# Designing a minibinder for the J domain of DnaJ

The target is the J domain of the chaperone protein DnaJ from Marinomonas sp., a co-chaperone of the Hsp70 system.

Target sequence: DYYDVLGVAKDADKKDIKKAYRSLANKYHPDKNPDNPEALDKFKELAEAYEILSSDDKRAAYDRFG

The starting design is an 83-residue minibinder: QNSSKKGLSPEKLERFIKSARKLMKKNGLDEADIDEVVSRLREFNPAMEPDVPDDEILDLLQIKLDADIAKIKEKIKARKKNQ

Co-folded model of the target and the binder:
């Protein structure tokens, strides 16, 4: 669940989604977590979640079919 | 001043893309993969809310770029295993 990945409510607005993404992406960034495959997997998950939830069209499709 | 801004101006976006292409070449991505990532960055840039500050946009683009590089490097590794 992309909302769970970012730690936000399903009714979160774009500001909250962006803030969560920036905070978590910086925390799990591979520069800060070298040689850590779990952190890298989290980092990639965060980027995927944000790509979907930050676009009105992609978010609407995810909410409908997700 | 003219209209609501979405993403970086063309000049700033092209500067970022030039730097991104350099980084992707350093990471071993071929031209086809680089062109794909660049296309996604161009799409990602105007999808943001209007009037987002440029430094915030650059942070988001950099994070997107780093994630796409990581995903493509994993795909390259998988292709080599299957050969």
């Amino acid at each position: 669940d992309y909302y769970d990945v970012l730690g936000v409510a399903k009714d979160a607005d774009k500001k909250d989604i962006k803030k969560a993404y920036r905070s978590l992406a910086n925390k799990y960034h591979p520069d800060k977590n070298p040689d850590n495959p779990e952190a890298l997997d989290k980092f990639k998950e965060l980027a995927e979640a944000y790509e979907i939830l930050s676009s009105d069209d992609k978010r609407a499709a995810y909410d409908r079919f997700g | 001043q003219n209209s609501s801004k979405k993403g970086l101006s063309p000049e700033k976006l092209e500067r970022f893309i030039k730097s991104a292409r350099k980084l992707m070449k350093k990471n071993g991505l071929d031209e086809a993969d680089i062109d794909e990532v660049v296309s996604r960055l161009r799409e990602f840039n105007p999808a943001m809310e209007p009037d987002v500050p440029d430094d915030e946009i650059l942070d988001l683009l950099q994070i997107k770029l780093d994630a796409d590089i990581a995903k493509i490097k994993e795909k390259i590794k998988a292709r080599k295993k299957n050969q």

The target's site is mostly helical. It includes basic residues (K14, K15, K18, R22, K44, K58), aromatic ones (Y21, F43, Y50), the acidic E48 and E51, and a loop carrying H29 and P30.

All structures and outcomes here are computational predictions, untested in the laboratory. Each round mutates the baseline, the best design so far, and is compared with it. Mutations always refer to the binder.

## Round 1

Problem: What does A70I, in helix 3, do to the starting design?

Solution: It gives a predicted gain. The alanine only grazes target L40, whereas isoleucine packs against target P30, L40, F43 and K44. Binder E74 also comes to rest against K44. The larger side chain probably fills a nonpolar space that alanine leaves open. A70I joins the baseline.

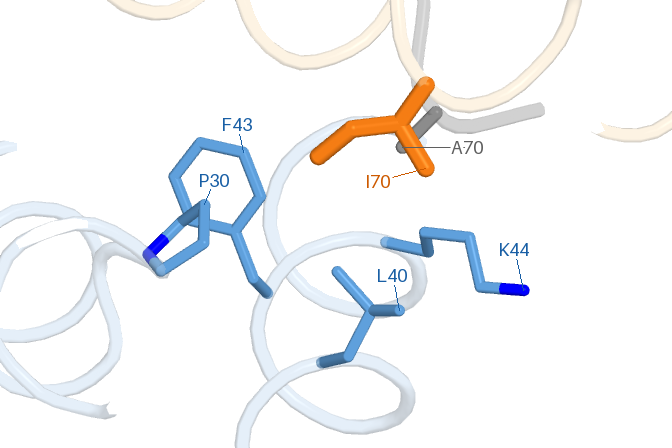
A70I beside target P30, L40, F43 and K44, with the old side chain gray, the new one orange and target residues blue. Here and below, any dashes link polar atoms that lie close in one sampled model; the text follows the consensus of the predictions, so the two can differ.

## Round 2

Problem: How does the design respond to E49W, in the loop before helix 3?

Solution: The result is a large predicted loss. The glutamate lies against target K14 and forms a salt bridge with K18. With tryptophan, the complex cannot be modelled reliably, so its contacts are unknown. Trading a negative charge for a bulky ring plausibly suits these lysines poorly. The baseline keeps E49.

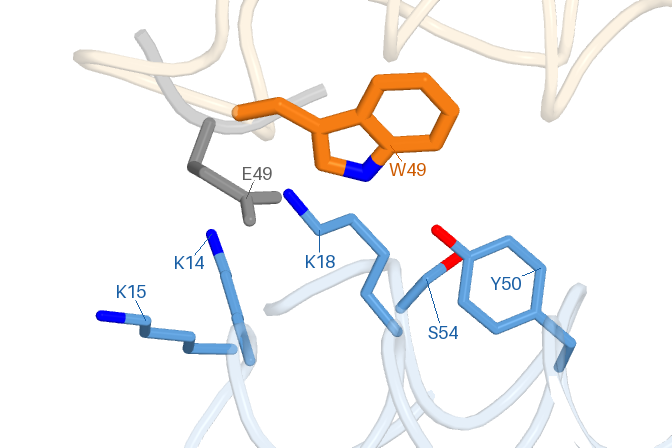
E49W with target K14, K15, K18, Y50 and S54.

## Round 3

Problem: What follows from E49Q+A67L, in the loop and helix 3?

Solution: The pair is predicted to be deleterious and is dropped. Glutamine resembles E49 in shape but lacks the charge for a salt bridge with target K18. Leucine needs more room than A67, which sits against target F43. The new binding arrangement is uncertain, and either mutation could be responsible.

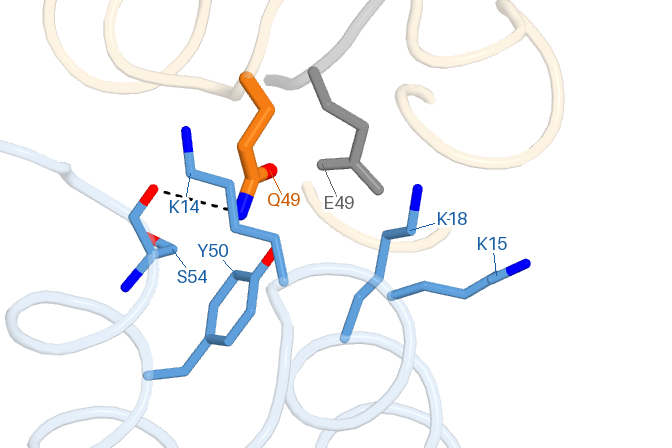
E49Q with target K14, K15, K18, Y50 and S54.

## Round 4

Problem: Both mutations in D59E+I63L are conservative changes in helix 3. How do they fare?

Solution: Together they bring a predicted gain, and both are kept. The longer E59 retains the salt bridge with target R22, no longer packs against it, and reaches N26 with a hydrogen bond. L63 touches the same target residues as isoleucine: Y21, A25 and F43. Extra reach or a better nonpolar fit may help, but their shares cannot be separated.

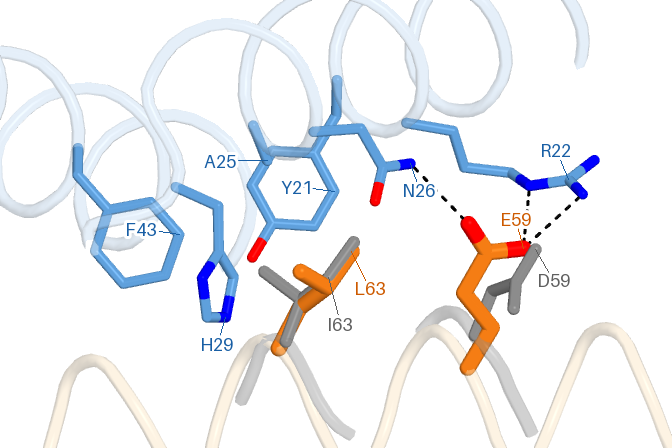
I63L and D59E with target Y21, R22, A25, N26, H29 and F43.

## Round 5

Problem: F44L+L63F removes an aromatic ring from helix 2 and adds one to helix 3. What is the outcome?

Solution: The combination is predicted to be beneficial and becomes the baseline. L44 rests on target Y50, as phenylalanine does. F63 holds on to target Y21 and A25 while trading F43 for N26 and H29.

Elsewhere, binder A47 and K64 gain backbone hydrogen bonds with target K14 and Y21, respectively. Binder E49 now packs against target K15, and binder E59 loses its hydrogen bond to N26. The interface may be settling into a better fit, though neither mutation alone can be credited.

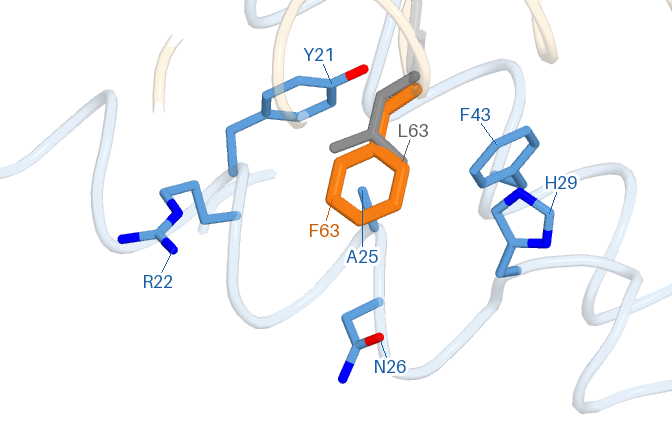
L63F with target Y21, R22, A25, N26, H29 and F43.

## Round 6

Problem: What is the effect of A47S+I70V, in the loop and helix 3?

Solution: It is predicted to be neutral, so the baseline stands. Serine preserves the backbone hydrogen bond to target K14. Valine gives up target F43 but still reaches L40 and K44, suggesting that a smaller branched side chain can cover enough of this patch.

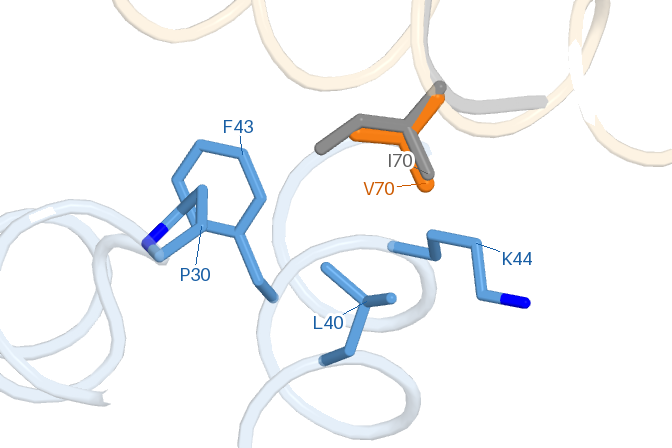
I70V with target P30, L40, F43 and K44.

## Round 7

Problem: E49D shortens a loop side chain while keeping its charge. What happens?

Solution: A predicted loss follows. Glutamate packs against target K15 and K18 and pairs with the charge of K18, while aspartate merely brushes K14 and K15. Binder E56 also stops packing against K18. Taken with the tryptophan and glutamine rounds, this suggests that the position needs both charge and reach. E49 stays.

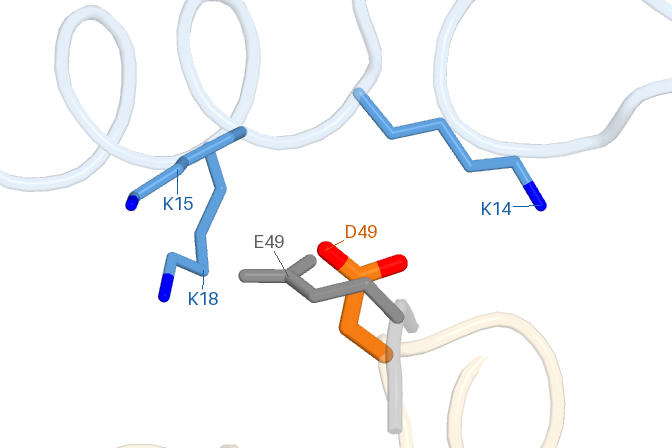
E49D with target K14, K15 and K18.

## Round 8

Problem: How does L60W, in helix 3, compare with the baseline?

Solution: It is predicted to be strongly deleterious and is discarded. Leucine nestles among target K18, Y21, R22 and Y50, at the center of the interface. The tryptophan design has no dependable modelled placement. A likely explanation is that its double ring is too large for this space.

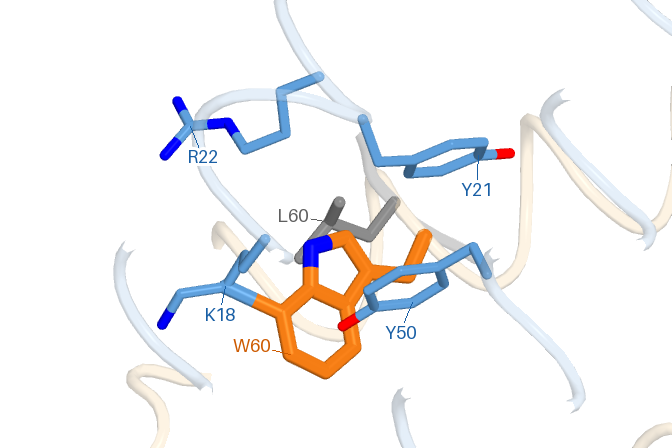
L60W with target K18, Y21, R22 and Y50.

## Round 9

Problem: What does L44F+K64M, in helices 2 and 3, achieve?

Solution: The predicted effect is neutral, and neither mutation is kept. Binder residue 44 contacts target Y50 either way. Methionine still lies against target E51 but loses the lysine's salt bridge to it, along with the packing on target A47 and the backbone hydrogen bond to Y21. These contacts appear dispensable here, unless the two mutations offset each other.

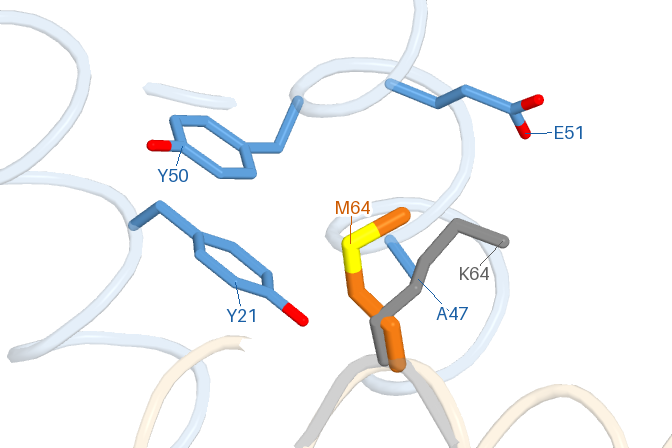
K64M with target Y21, A47, Y50 and E51.

## Round 10

Problem: What comes of placing a smaller side chain in helix 3 with L60V?

Solution: It produces a large predicted gain. Valine touches the same target residues as leucine: K18, Y21, R22 and Y50. Around it, binder M48 gains packing against target K18 and binder F63 against R22, while binder E49 stops packing on K18 but retains the salt bridge.

These shifts do not fully explain so large a change. A compact side chain may let the helix seat better, which would also fit the loss with tryptophan. V60 enters the baseline.

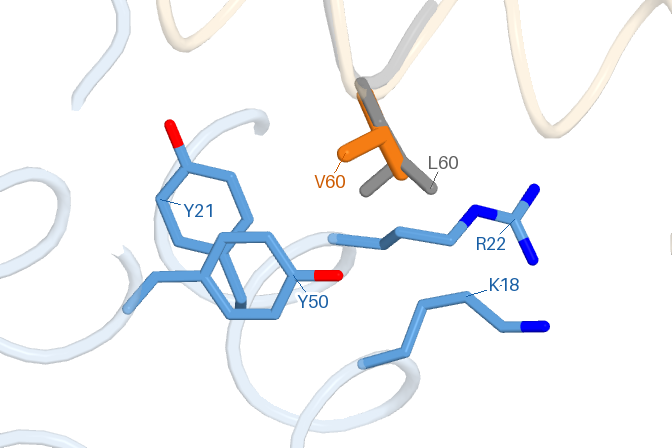
L60V with target K18, Y21, R22 and Y50.

## Round 11

Problem: How does V52D+K64F, in the loop and helix 3, turn out?

Solution: The pair causes a large predicted loss and is set aside. Valine has little contact with target K18, whereas D52 packs against it and forms a salt bridge. F64 lies on target A47 and E51 and keeps the backbone hydrogen bond to Y21, but cannot pair with the charge of E51.

The binder's loop contacts also change. Its E49 gains packing on target K14 and its D51 a salt bridge with K15, but its A47 loses the hydrogen bond to K14, and its M48 and E49 let go of K18. This round alone cannot apportion the loss.

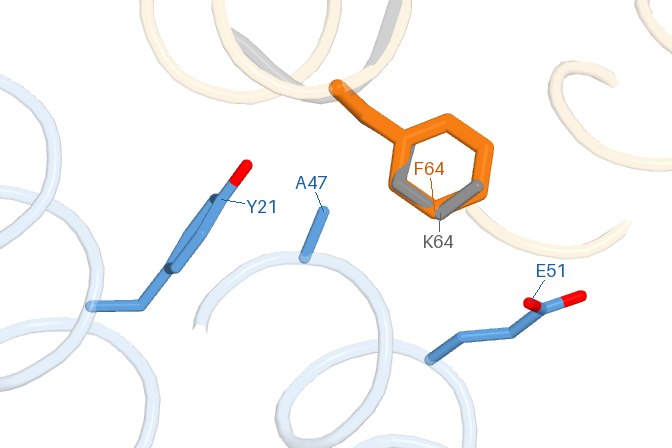
K64F with target Y21, A47 and E51.

## Round 12

Problem: Does K71M, in helix 3, alter the prediction?

Solution: K71M is predicted to be neutral. Methionine packs against target K44, as lysine does, and also reaches E48. The contact probably relies on the hydrocarbon stretch that both side chains offer. The baseline retains K71.

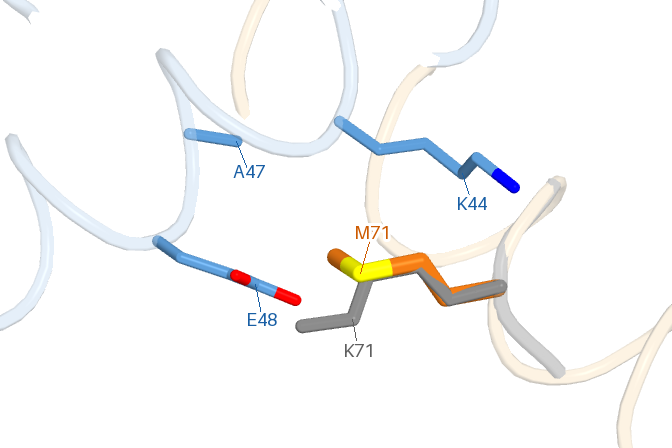
K71M with target K44, A47 and E48.

## Round 13

Problem: What results from S4G+E43D, near the N-terminus and in helix 2?

Solution: There is no appreciable predicted change, and the baseline holds. Binder residue 4 makes no lasting target contact in either form. Binder E43 forms a salt bridge with target K58 but also sits near the like charge of E51. The shorter aspartate withdraws from both, so the lost attraction and relieved repulsion may cancel.

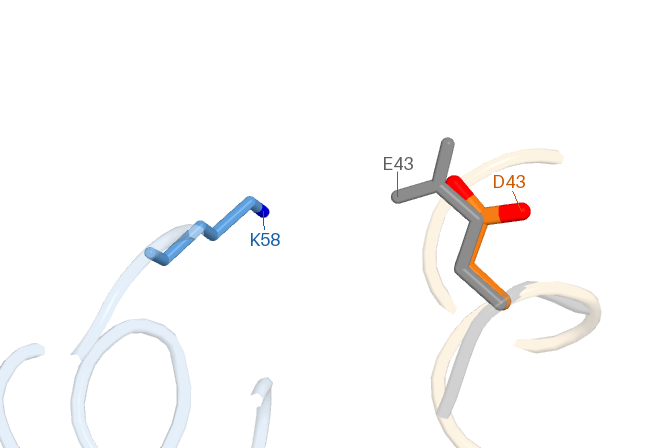
E43D with target K58.

## Round 14

Problem: R40I+E43L replaces two charged residues of helix 2 with nonpolar ones. How does the design respond?

Solution: The outcome is predicted to be neutral. I40 packs against target E51, which the arginine hardly reaches. L43 has no persistent target contact, giving up both the bridge to K58 and the closeness to E51. This edge of the interface seems tolerant, and the baseline is unchanged.

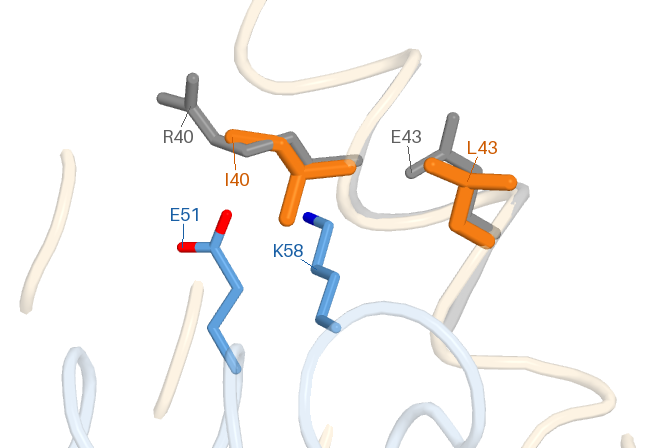
R40I and E43L with target E51 and K58.

## Round 15

Problem: What does the loop mutation V52D do by itself?

Solution: It is predicted to be strongly deleterious, so V52 stays. Aspartate again turns a faint contact with target K18 into packing and a salt bridge. However, binder M48 loses its packing on K18, binder E49 its salt bridge there, and binder A47 its backbone hydrogen bond to target K14. The new charge may compete for K18 and unsettle the loop, costing more than it adds.

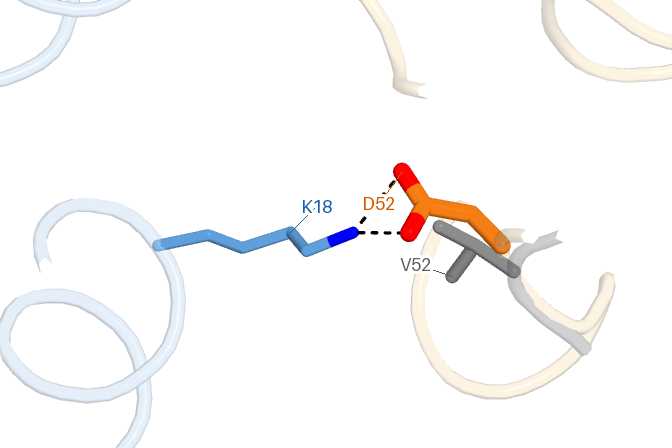
V52D with target K18.

## Round 16

Problem: What is the effect of A47N in the loop?

Solution: Neither a gain nor a loss is predicted. Asparagine gives up the alanine's backbone hydrogen bond to target K14 and lies against S54 and S55 instead. The exchange appears roughly even, and the baseline keeps alanine.

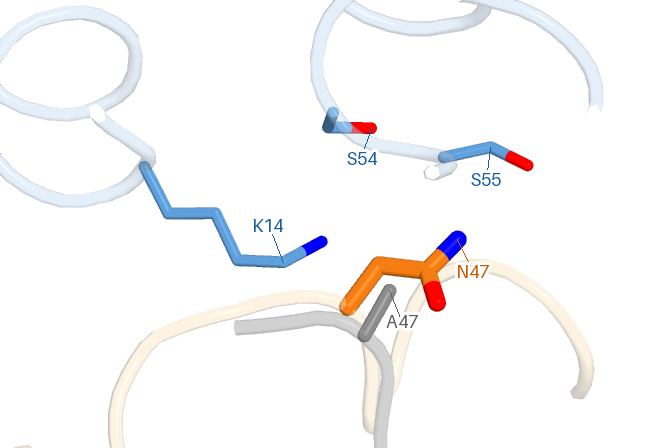
A47N with target K14, S54 and S55.

## Round 17

Problem: How does the same position respond to A47W?

Solution: This mutation gives a predicted loss and is not kept. Tryptophan preserves the backbone hydrogen bond to target K14, packs against target K14, I17, Y50 and S54, and hydrogen-bonds to target D56. Binder R40 also gains packing on target E51.

Meanwhile, binder V60 loses contact with target K18, and binder E43 its bridge to K58. Unlike serine or asparagine, the bulky ring may nudge the binder out of its central fit.

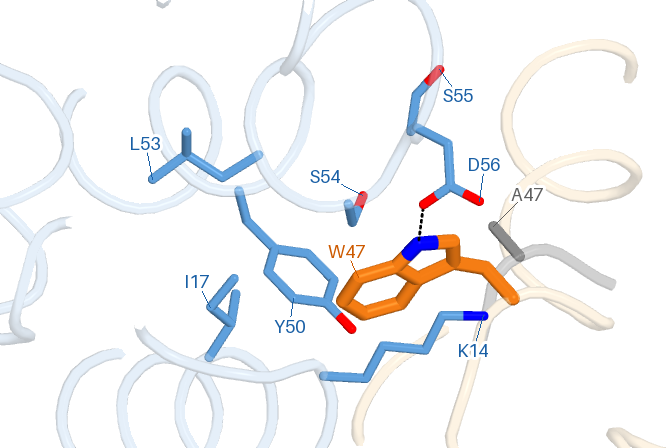
A47W with target K14, I17, Y50, L53, S54, S55 and D56.

## Round 18

Problem: What does K64F do by itself in helix 3?

Solution: It brings a large predicted loss, and K64 remains. The ring packs against target A47, Y50 and E51, without the lysine's salt bridge to E51 or backbone hydrogen bond to Y21. Binder F63 gains contact with target Y50, while binder L44 loses it. Binder M48 also leaves target K18, and binder E43 loses its bridge to K58.

Since methionine is tolerated alongside L44F, the rigid ring's bulk seems a likelier cause than the missing charge alone.

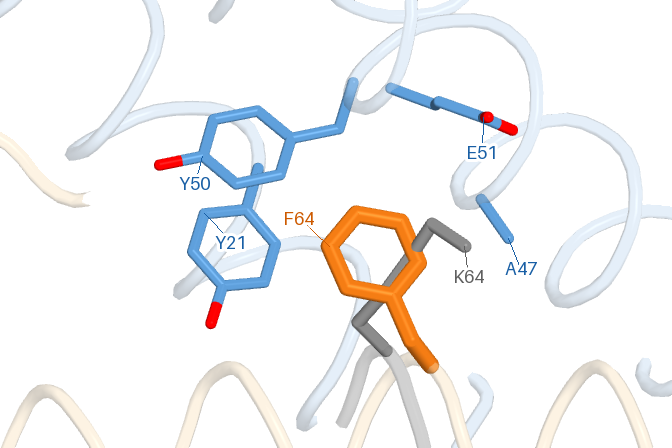
K64F with target Y21, A47, Y50 and E51.

## Round 19

Problem: How does E43D fare alone in helix 2?

Solution: It is predicted to be neutral, leaving the baseline as it is. Aspartate again loses the salt bridge with target K58 and moves clear of E51. As with leucine here, giving up both interactions appears to matter little.

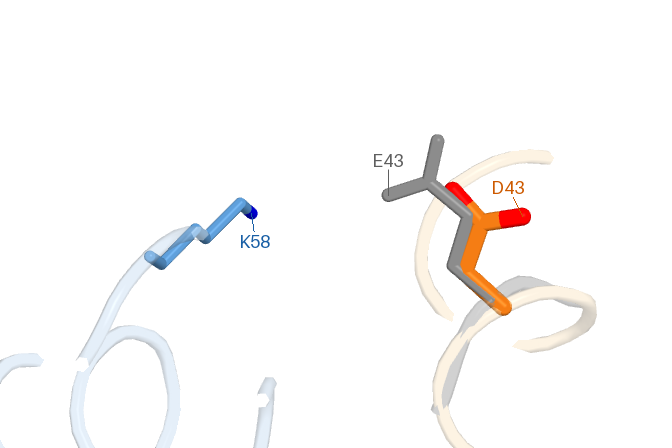
E43D with target K58.

## What this target wants from a binder

The best design comes from round 10 and carries F44L+D59E+L60V+I63F+A70I. It shows a large predicted gain over the start, and its interface is modelled with confidence.

Final sequence: QNSSKKGLSPEKLERFIKSARKLMKKNGLDEADIDEVVSRLRELNPAMEPDVPDDEILEVLQFKLDADIIKIKEKIKARKKNQ

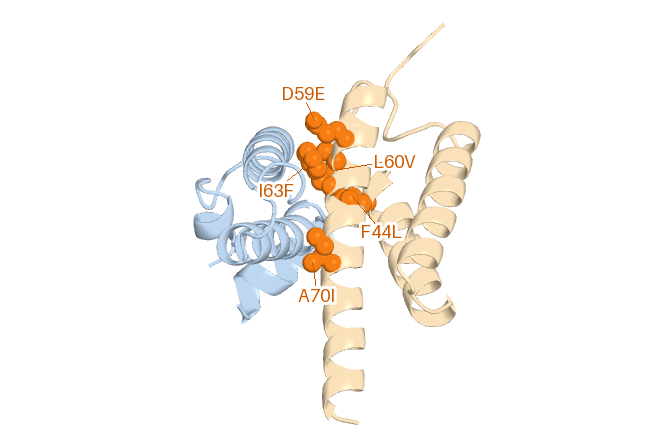
The final complex, with the target pale blue, the binder pale orange and side chains that differ from the start as orange spheres.

The predictions favor nonpolar side chains of the right size along binder helix 3. Position 60 prefers compact valine among target K18, Y21, R22 and Y50. Position 70 suits a branched side chain against target L40, F43 and K44. Phenylalanine at 63 covers target Y21, A25 and H29, and leucine at 44 meets Y50, although these two are favored only as a pair.

Acidic binder residues complement the target's basic face. Glutamate at 49 is favored for reaching K18, while the binder's E56 pairs with K18 and R22, and its E59 with R22. Position 64 suits a long, flexible side chain beside target E51. Binder positions 40, 43 and 71 tolerate the replacements tried.

The predictions argue against tryptophan at binder positions 47, 49 and 60, phenylalanine at 64, and aspartate at 49 or 52. An added contact can come with a predicted loss when neighboring residues lose theirs.